# Side-chain replacements in a minibinder against ribosomal protein bL9

The target was large ribosomal subunit protein bL9 from Acidithiobacillus ferrooxidans: MKVILLERINKLGRLGDVVEVRPGYGRNFLVPQGKAVVANQRNLEDFAARKAALEQVEAERLLAAQQRAAALADAMVTIALQAGEDGRLFGSVGLHDISAALAALGHEVAHSEIRLAGGPIKRIGEFPVRVHLHPEVELDVMVFVERA

The starting design was a minibinder of 71 residues: GNYYKSDPISYYLPNGDRVVVNIFFYPGRKEVIKIIYDRYGRVIYRRIVIYRYDRRRREPYIIYRYEERFQ

Computed backbone of the complex, before any changes:
Amino acid sequence: MKVILLERINKLGRLGDVVEVRPGYGRNFLVPQGKAVVANQRNLEDFAARKAALEQVEAERLLAAQQRAAALADAMVTIALQAGEDGRLFGSVGLHDISAALAALGHEVAHSEIRLAGGPIKRIGEFPVRVHLHPEVELDVMVFVERA
Amino acid sequence: GNYYKSDPISYYLPNGDRVVVNIFFYPGRKEVIKIIYDRYGRVIYRRIVIYRYDRRRREPYIIYRYEERFQ
């Protein structure tokens, strides 16, 4: 029987591929688990419309991420902590601190969207912090850490 | 002083206009340049803002602002 794959299946094909499978495999595994549908004319037409909707959702997500990045271009983050005369912080600045500082400026950025390559910041200074909004959308936000 | 430039943020609006944002980082300051092009590639908007960071003041501030609309 021929089926349209609704997901990537290793050694079988990709989303949208029409493949020939043993009828038992299709009828008793792929179709009941929502991994494929029978490749008839109706289902081919329905899949084409479904694919277009999924592509539109992904295009909308990309645009939204690009607009968030453009708004963040003007963001300037300052965080004050106690520090010694040598500039070492008594504590550190982590992802949640940066997320909270951005939120205070009106930018909703989850800590999971923030990348600190060297881990928590432990000194006063200026630190570029990578913000990852989408696989194709990243930017740096400068975080200014000062003595309280 | 060296500068560091982020990759540009570039996207199309539903009406076909294209937005491009460039960010330049320098020690203690940042430049943000936003340009909007119409669907024919003509510049219809330009904004340049230069921010300075003063660690002692604990406040960033704008040292330069330019904005122009072309219609």

The site on the target comprised a helical face from Leu63 to Asp74, a short loop carrying Met76, and strands that mix charged residues (Glu126, Arg130, Asp140, Glu146) with nonpolar ones (Leu139, Met142, Phe144). The binder met it mainly with side chains from five strands. Each variant was made from the running best, initially the starting design, and compared with it. All structures were computed rather than measured, so every effect on binding is a prediction.

1. The first variant put glutamine in place of the binder's Ile9, valine in place of Ile23 and tyrosine in place of Arg47. On the target helix, Ile9 had rested against Gln66, Ala69 and Ala70, Ile23 had covered Ala73, and Arg47 had formed a salt bridge with Asp74. The variant ranked far lower. It could not be placed reliably on the target, perhaps because three helix contacts were disturbed at once, and no single replacement could be blamed.

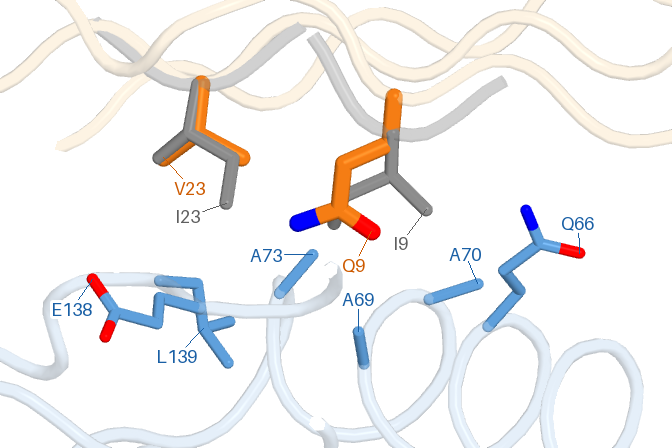
Glutamine in place of Ile9 and valine in place of Ile23, overlaid on the earlier design's pose near target Gln66, Ala69, Ala70 and Ala73, with old side chains gray, new ones orange and target residues blue. In every panel, a dashed line is a polar contact in that particular model; the text counts only contacts that most of the models share.

2. Glutamine in place of Arg47, the partner of target Asp74, was then tried alone. This design ranked lower. The shorter, neutral side chain found no lasting contact, suggesting that the charge pair contributed to predicted binding.

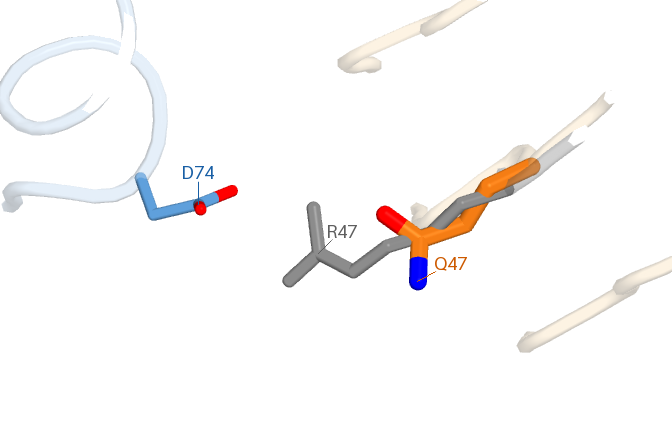
Glutamine in place of Arg47, with target Asp74.

3. Lysine in place of Ser6 was combined with leucine in place of Val32 and histidine in place of Arg58. Val32 had sat against target Ala73, while Ser6 had only grazed target Asp140, and Arg58 target Thr78 and Ala148. The combination ranked far lower. No dependable arrangement of the complex emerged; crowding by the larger leucine was one possible cause, but it was not tested separately.

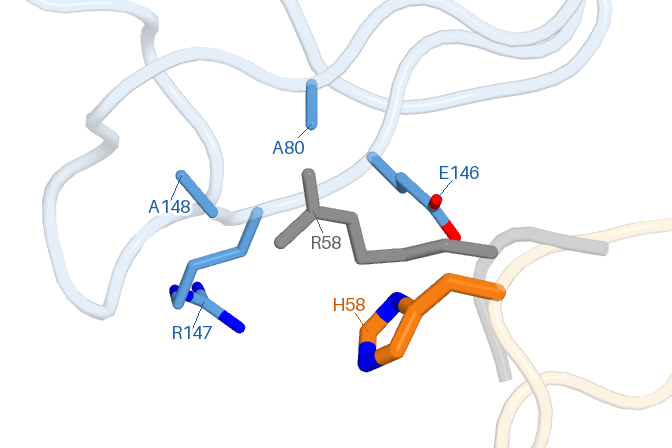
Histidine in place of Arg58, with target Ala80, Glu146, Arg147 and Ala148.

4. Phenylalanine in place of Tyr11 removed the hydroxyl from a ring lying across target Leu63, Gln66, Gln67 and Ala70. The variant ranked higher and became the running best. Phe11 kept the same neighbors, so the gain may have come from a less polar ring, which is cheaper to withdraw from water and lay against a helix.

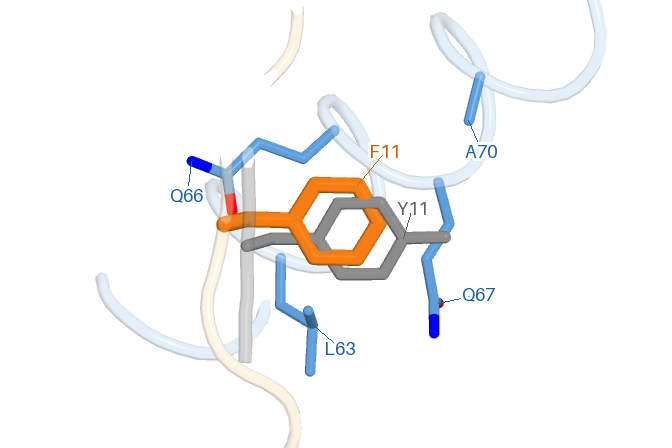
Phenylalanine in place of Tyr11, with target Leu63, Gln66, Gln67 and Ala70.

5. Next came threonine in place of Ile9, which in the running best touched target Ala69. A lower ranking followed. Thr9 touched target Gln66 instead, and binder Arg55 gained a salt bridge with target Glu126. A smaller, partly polar side chain probably covered the alanine's methyl group less well.

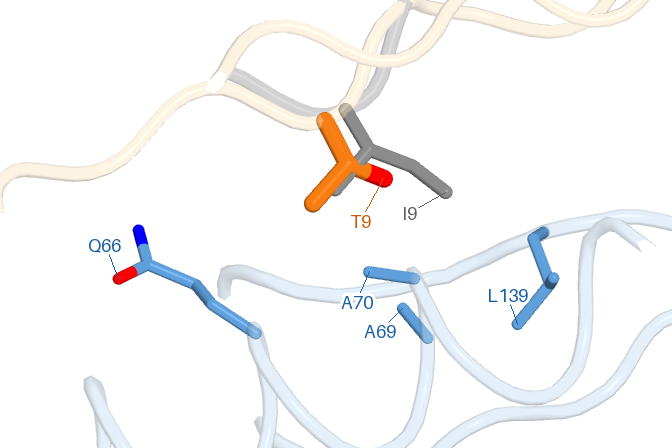
Threonine in place of Ile9, with target Gln66, Ala69, Ala70 and Leu139.

6. Glutamate in place of Arg47 reversed the charge that had paired with target Asp74. It ranked lower than the running best. Glu47 made no persistent contact, and new hydrogen bonds from binder Ser6 and Lys30 to the target backbone at Asp140 and Asp74, respectively, did not compensate. As with glutamine, the missing salt bridge was the likely cause.

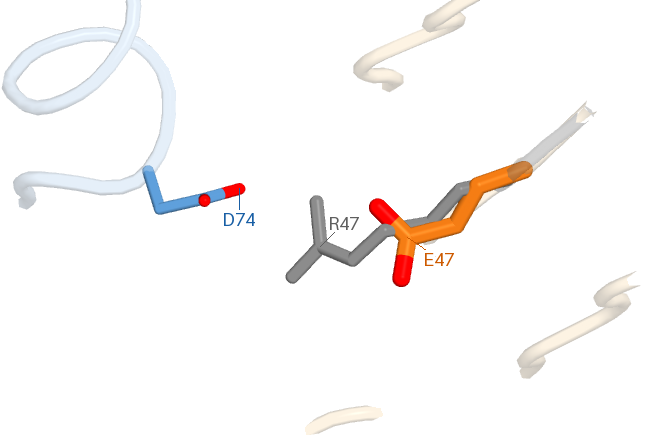
Glutamate in place of Arg47, with target Asp74.

7. This variant carried leucine in place of Tyr12, alanine in place of Pro27 and aspartate in place of Tyr51. The first two had brushed target Leu63 and Glu126, respectively, whereas Tyr51 had hydrogen-bonded to target Asp74 and lain against both it and Met76. Together the replacements ranked lower. Asp51 retained only Met76, Ala27 lost its contact and Leu12 stayed marginal, while Ser6 and Lys30 again gained bonds to the target backbone. Trading a ring for an acid near Asp74 plausibly hurt, although its effect was not isolated.

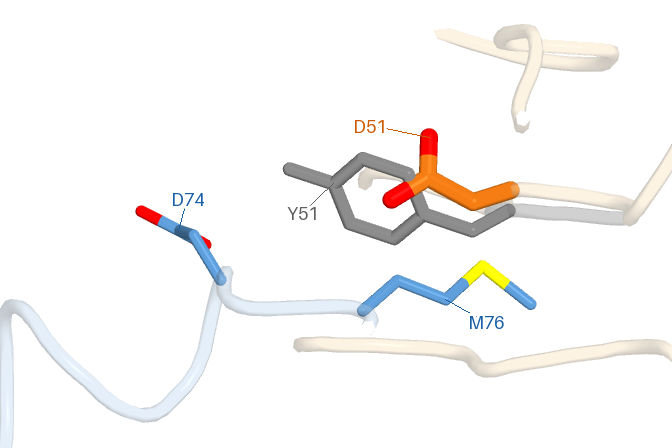
Aspartate in place of Tyr51, with target Asp74 and Met76.

8. Isoleucine in place of Leu13 shifted the branch point of a side chain at the fringe of target Gln67. The ranking was essentially unchanged, and the replacement was not kept. Ile13 remained peripheral, and a new salt bridge between binder Arg55 and target Glu146 brought no evident benefit.

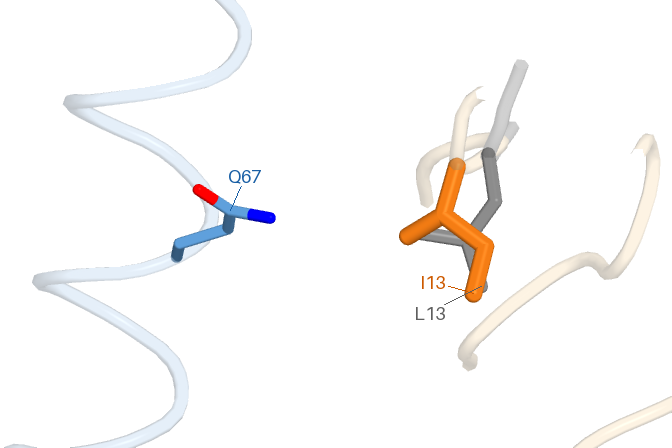
Isoleucine in place of Leu13, with target Gln67.

9. Histidine was put in place of Tyr26, which had made only glancing contact with target Glu126. The variant ranked about level with the running best, and Tyr26 stayed. Histidine touched Glu126 just as lightly, so neither ring seemed to contribute much to the interface.

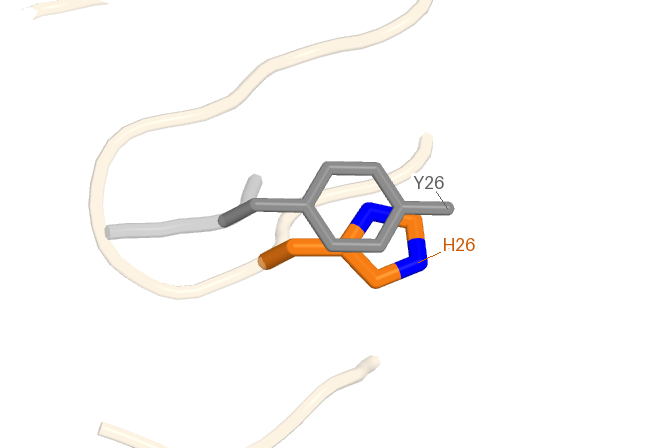
Histidine in place of Tyr26, with no target residue near enough to be drawn.

10. Valine in place of Ile9 took one carbon from the side chain resting on target Ala69. The design ranked lower. Val9 still reached Ala69, so the contacts alone did not explain the drop. Taken with the threonine result, it suggested that isoleucine's extra nonpolar bulk mattered.

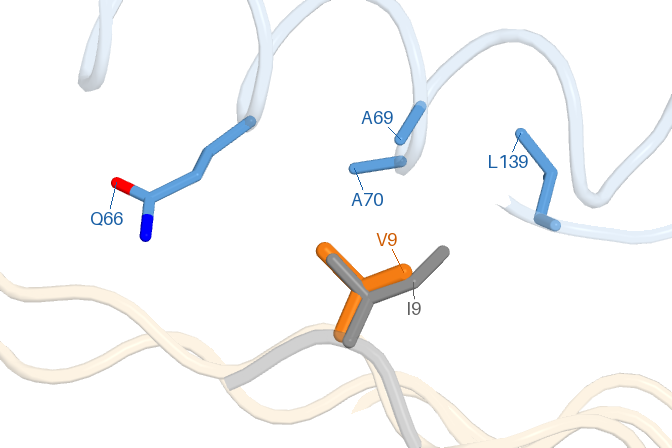
Valine in place of Ile9, with target Gln66, Ala69, Ala70 and Leu139.

11. Glutamate in place of Asp7 lengthened an acidic side chain that had lacked any stable contact with the target. This variant ranked higher and was carried forward. Glu7 formed a salt bridge with target Arg130, lay against Leu139 and hydrogen-bonded to the backbone of Asp140. The added reach apparently outweighed both the nearby negative charge of Asp140 and the loss of contacts from binder Tyr4 to Asp140 and from binder Tyr53 to target Thr78.

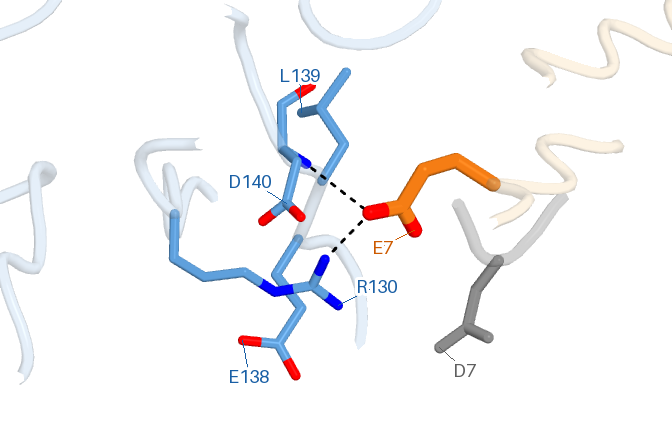
Glutamate in place of Asp7, with target Arg130, Glu138, Leu139 and Asp140.

12. Arginine was introduced in place of Pro27, a loop residue that had skimmed target Glu126. The result ranked far lower. Despite its opposite charge, Arg27 also only skimmed Glu126, and binder Tyr4 regained its hydrogen bond to target Asp140. These contacts did not account for so large a fall; proline's rigid backbone may have helped to shape the loop.

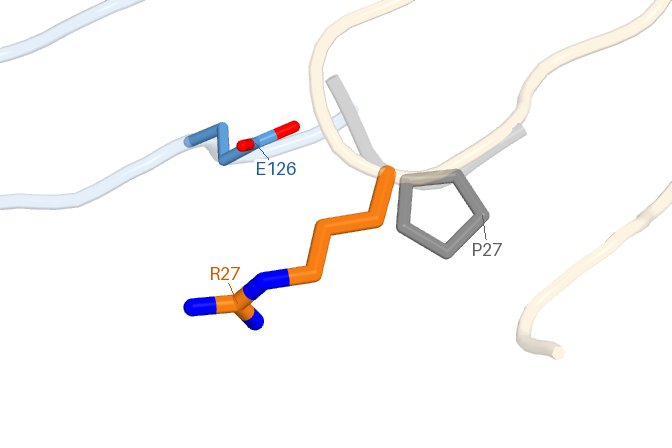
Arginine in place of Pro27, with target Glu126.

13. Lysine in place of Ile9, leucine in place of Phe11 and tryptophan in place of Tyr51 were made together. On the target, Ile9 had touched Ala69, Phe11 the helix from Leu63 to Ala70, and Tyr51 both Asp74 and Met76. The variant ranked far lower. Its position on the target was too uncertain to assign contacts. A charge at a nonpolar contact, a lost ring and an enlarged ring could each have contributed.

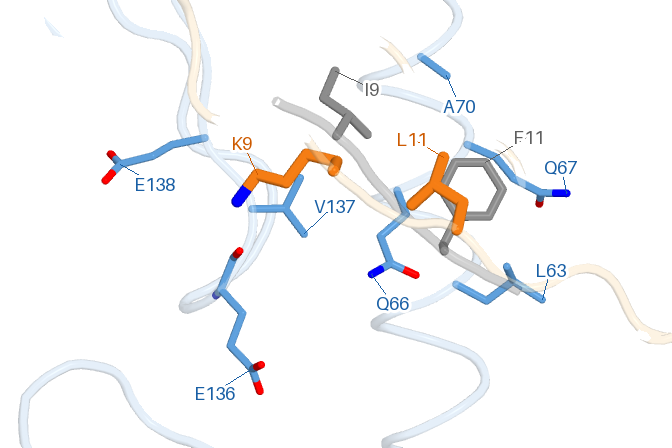
Leucine in place of Phe11 and lysine in place of Ile9, overlaid on the earlier design's pose near target Leu63, Gln66, Gln67 and Ala70.

14. Aspartate in place of Glu7 and tyrosine in place of Phe11 restored two starting residues, alongside lysine in place of Arg58. Glu7 had engaged target Arg130, Leu139 and Asp140, Phe11 had covered the helix, and Arg58 had hydrogen-bonded to the backbone of target Arg147. This set ranked lower. Asp7 fell out of contact, Tyr11 kept the same helix neighbors, and Lys58 preserved the backbone bond while adding contact with target Glu146. Although binder Tyr4 and Ile9 recovered earlier contacts, undoing two favorable replacements probably dominated.

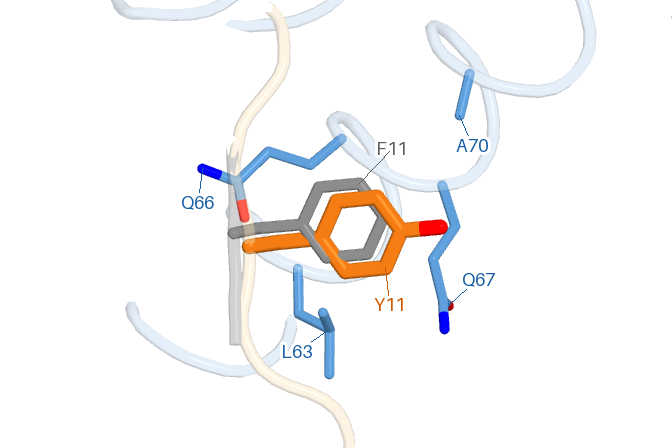
Tyrosine in place of Phe11, with target Leu63, Gln66, Gln67 and Ala70.

15. Phenylalanine in place of Tyr51 deleted the hydroxyl that had bonded to target Asp74. The variant ranked neither clearly higher nor lower, so tyrosine was retained. Phe51 still lay against target Asp74 and Met76, implying that the ring mattered more than the hydrogen bond.

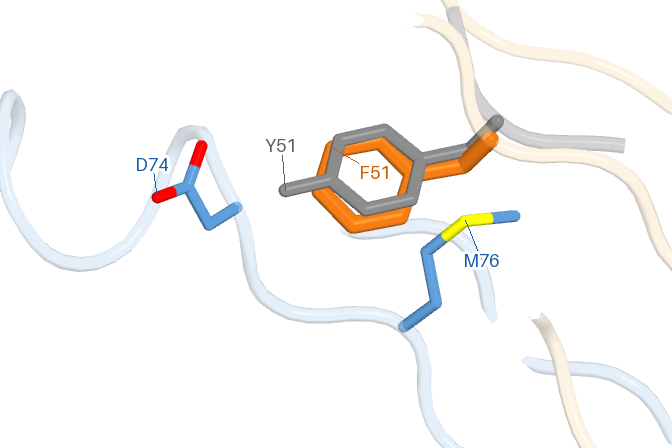
Phenylalanine in place of Tyr51, with target Asp74 and Met76.

16. Arginine in place of Ser6 was joined by lysine in place of Arg58 and isoleucine in place of Pro60. Ser6 had had no regular partner, Arg58 had bonded to the backbone of target Arg147, and Pro60 had touched target Met76. The variant ranked higher, and all three replacements entered the running best. Ile60 spanned target Met76 and Phe144, Lys58 kept the backbone bond and met target Glu146, and Arg6 found no consistent contact. Broader nonpolar coverage by Ile60 was a plausible explanation, though the three effects could not be separated.

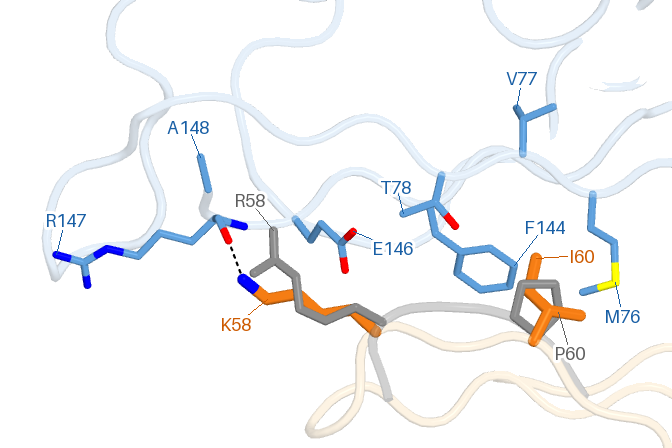
Lysine in place of Arg58 and isoleucine in place of Pro60, with target Met76, Phe144, Glu146 and Arg147.

17. Phenylalanine in place of Glu7 removed the acid that had paired with target Arg130, touched Leu139 and lain near Asp140. The two designs ranked about equally, and Glu7 remained. Phe7 spread over target Arg130, Glu138, Leu139 and Asp140. Elsewhere, binder Ile9 and Ser10 gained helix contacts, while binder Lys5, Pro14 and Gly28 lost contacts with target Asp140, Leu63 and Glu126, respectively. Surface coverage, perhaps with relief of charge repulsion, appeared able to substitute for the salt bridge.

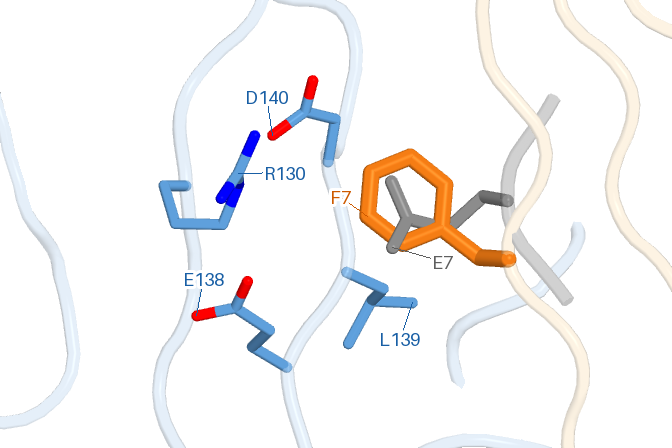
Phenylalanine in place of Glu7, with target Arg130, Glu138, Leu139 and Asp140.

The best design overall was variant 16, which carried Arg6, Glu7, Phe11, Lys58 and Ile60. It ranked far higher than the starting design, and its interface was predicted with confidence.

Its sequence was: GNYYKREPISFYLPNGDRVVVNIFFYPGRKEVIKIIYDRYGRVIYRRIVIYRYDRRRKEIYIIYRYEERFQ

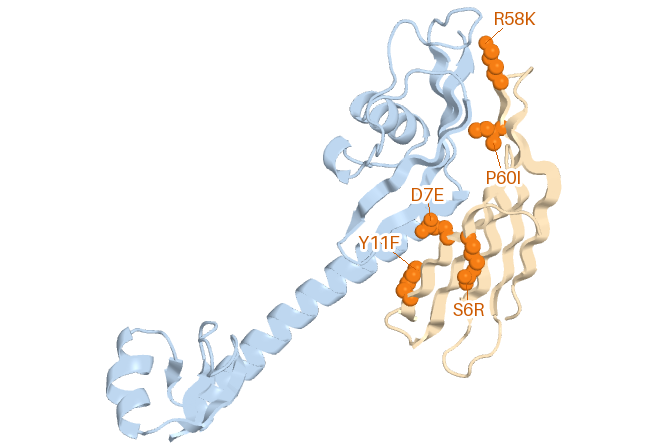
The whole final complex, with the target pale blue, the binder pale orange and the side chains that differ from the start as orange spheres.

Along the target helix, the predictions favored nonpolar binder side chains of well-matched size: phenylalanine over tyrosine at position 11, and isoleucine over valine or threonine at position 9. Binder Ile23 and Val32 covered target Ala73, although neither was varied alone. Around target Asp74 and Met76, the preference was for arginine at binder position 47 and a ring at 51, with or without a hydroxyl. Binder Lys30, against the target loop, and Phe25, against target Asp140 and Met142, also formed part of the interface but were never replaced.

On the target strands, the predictions favored a side chain at binder position 7 long enough to reach Arg130 and Leu139, with glutamate and phenylalanine serving about equally. Binder Ile60 over target Met76 and Phe144, and Lys58 beside target Glu146, were favored only as part of a combination. The changes to avoid were neutralizing or reversing the charge at position 47, shrinking Ile9, putting arginine in place of Pro27, and altering several helix contacts at once.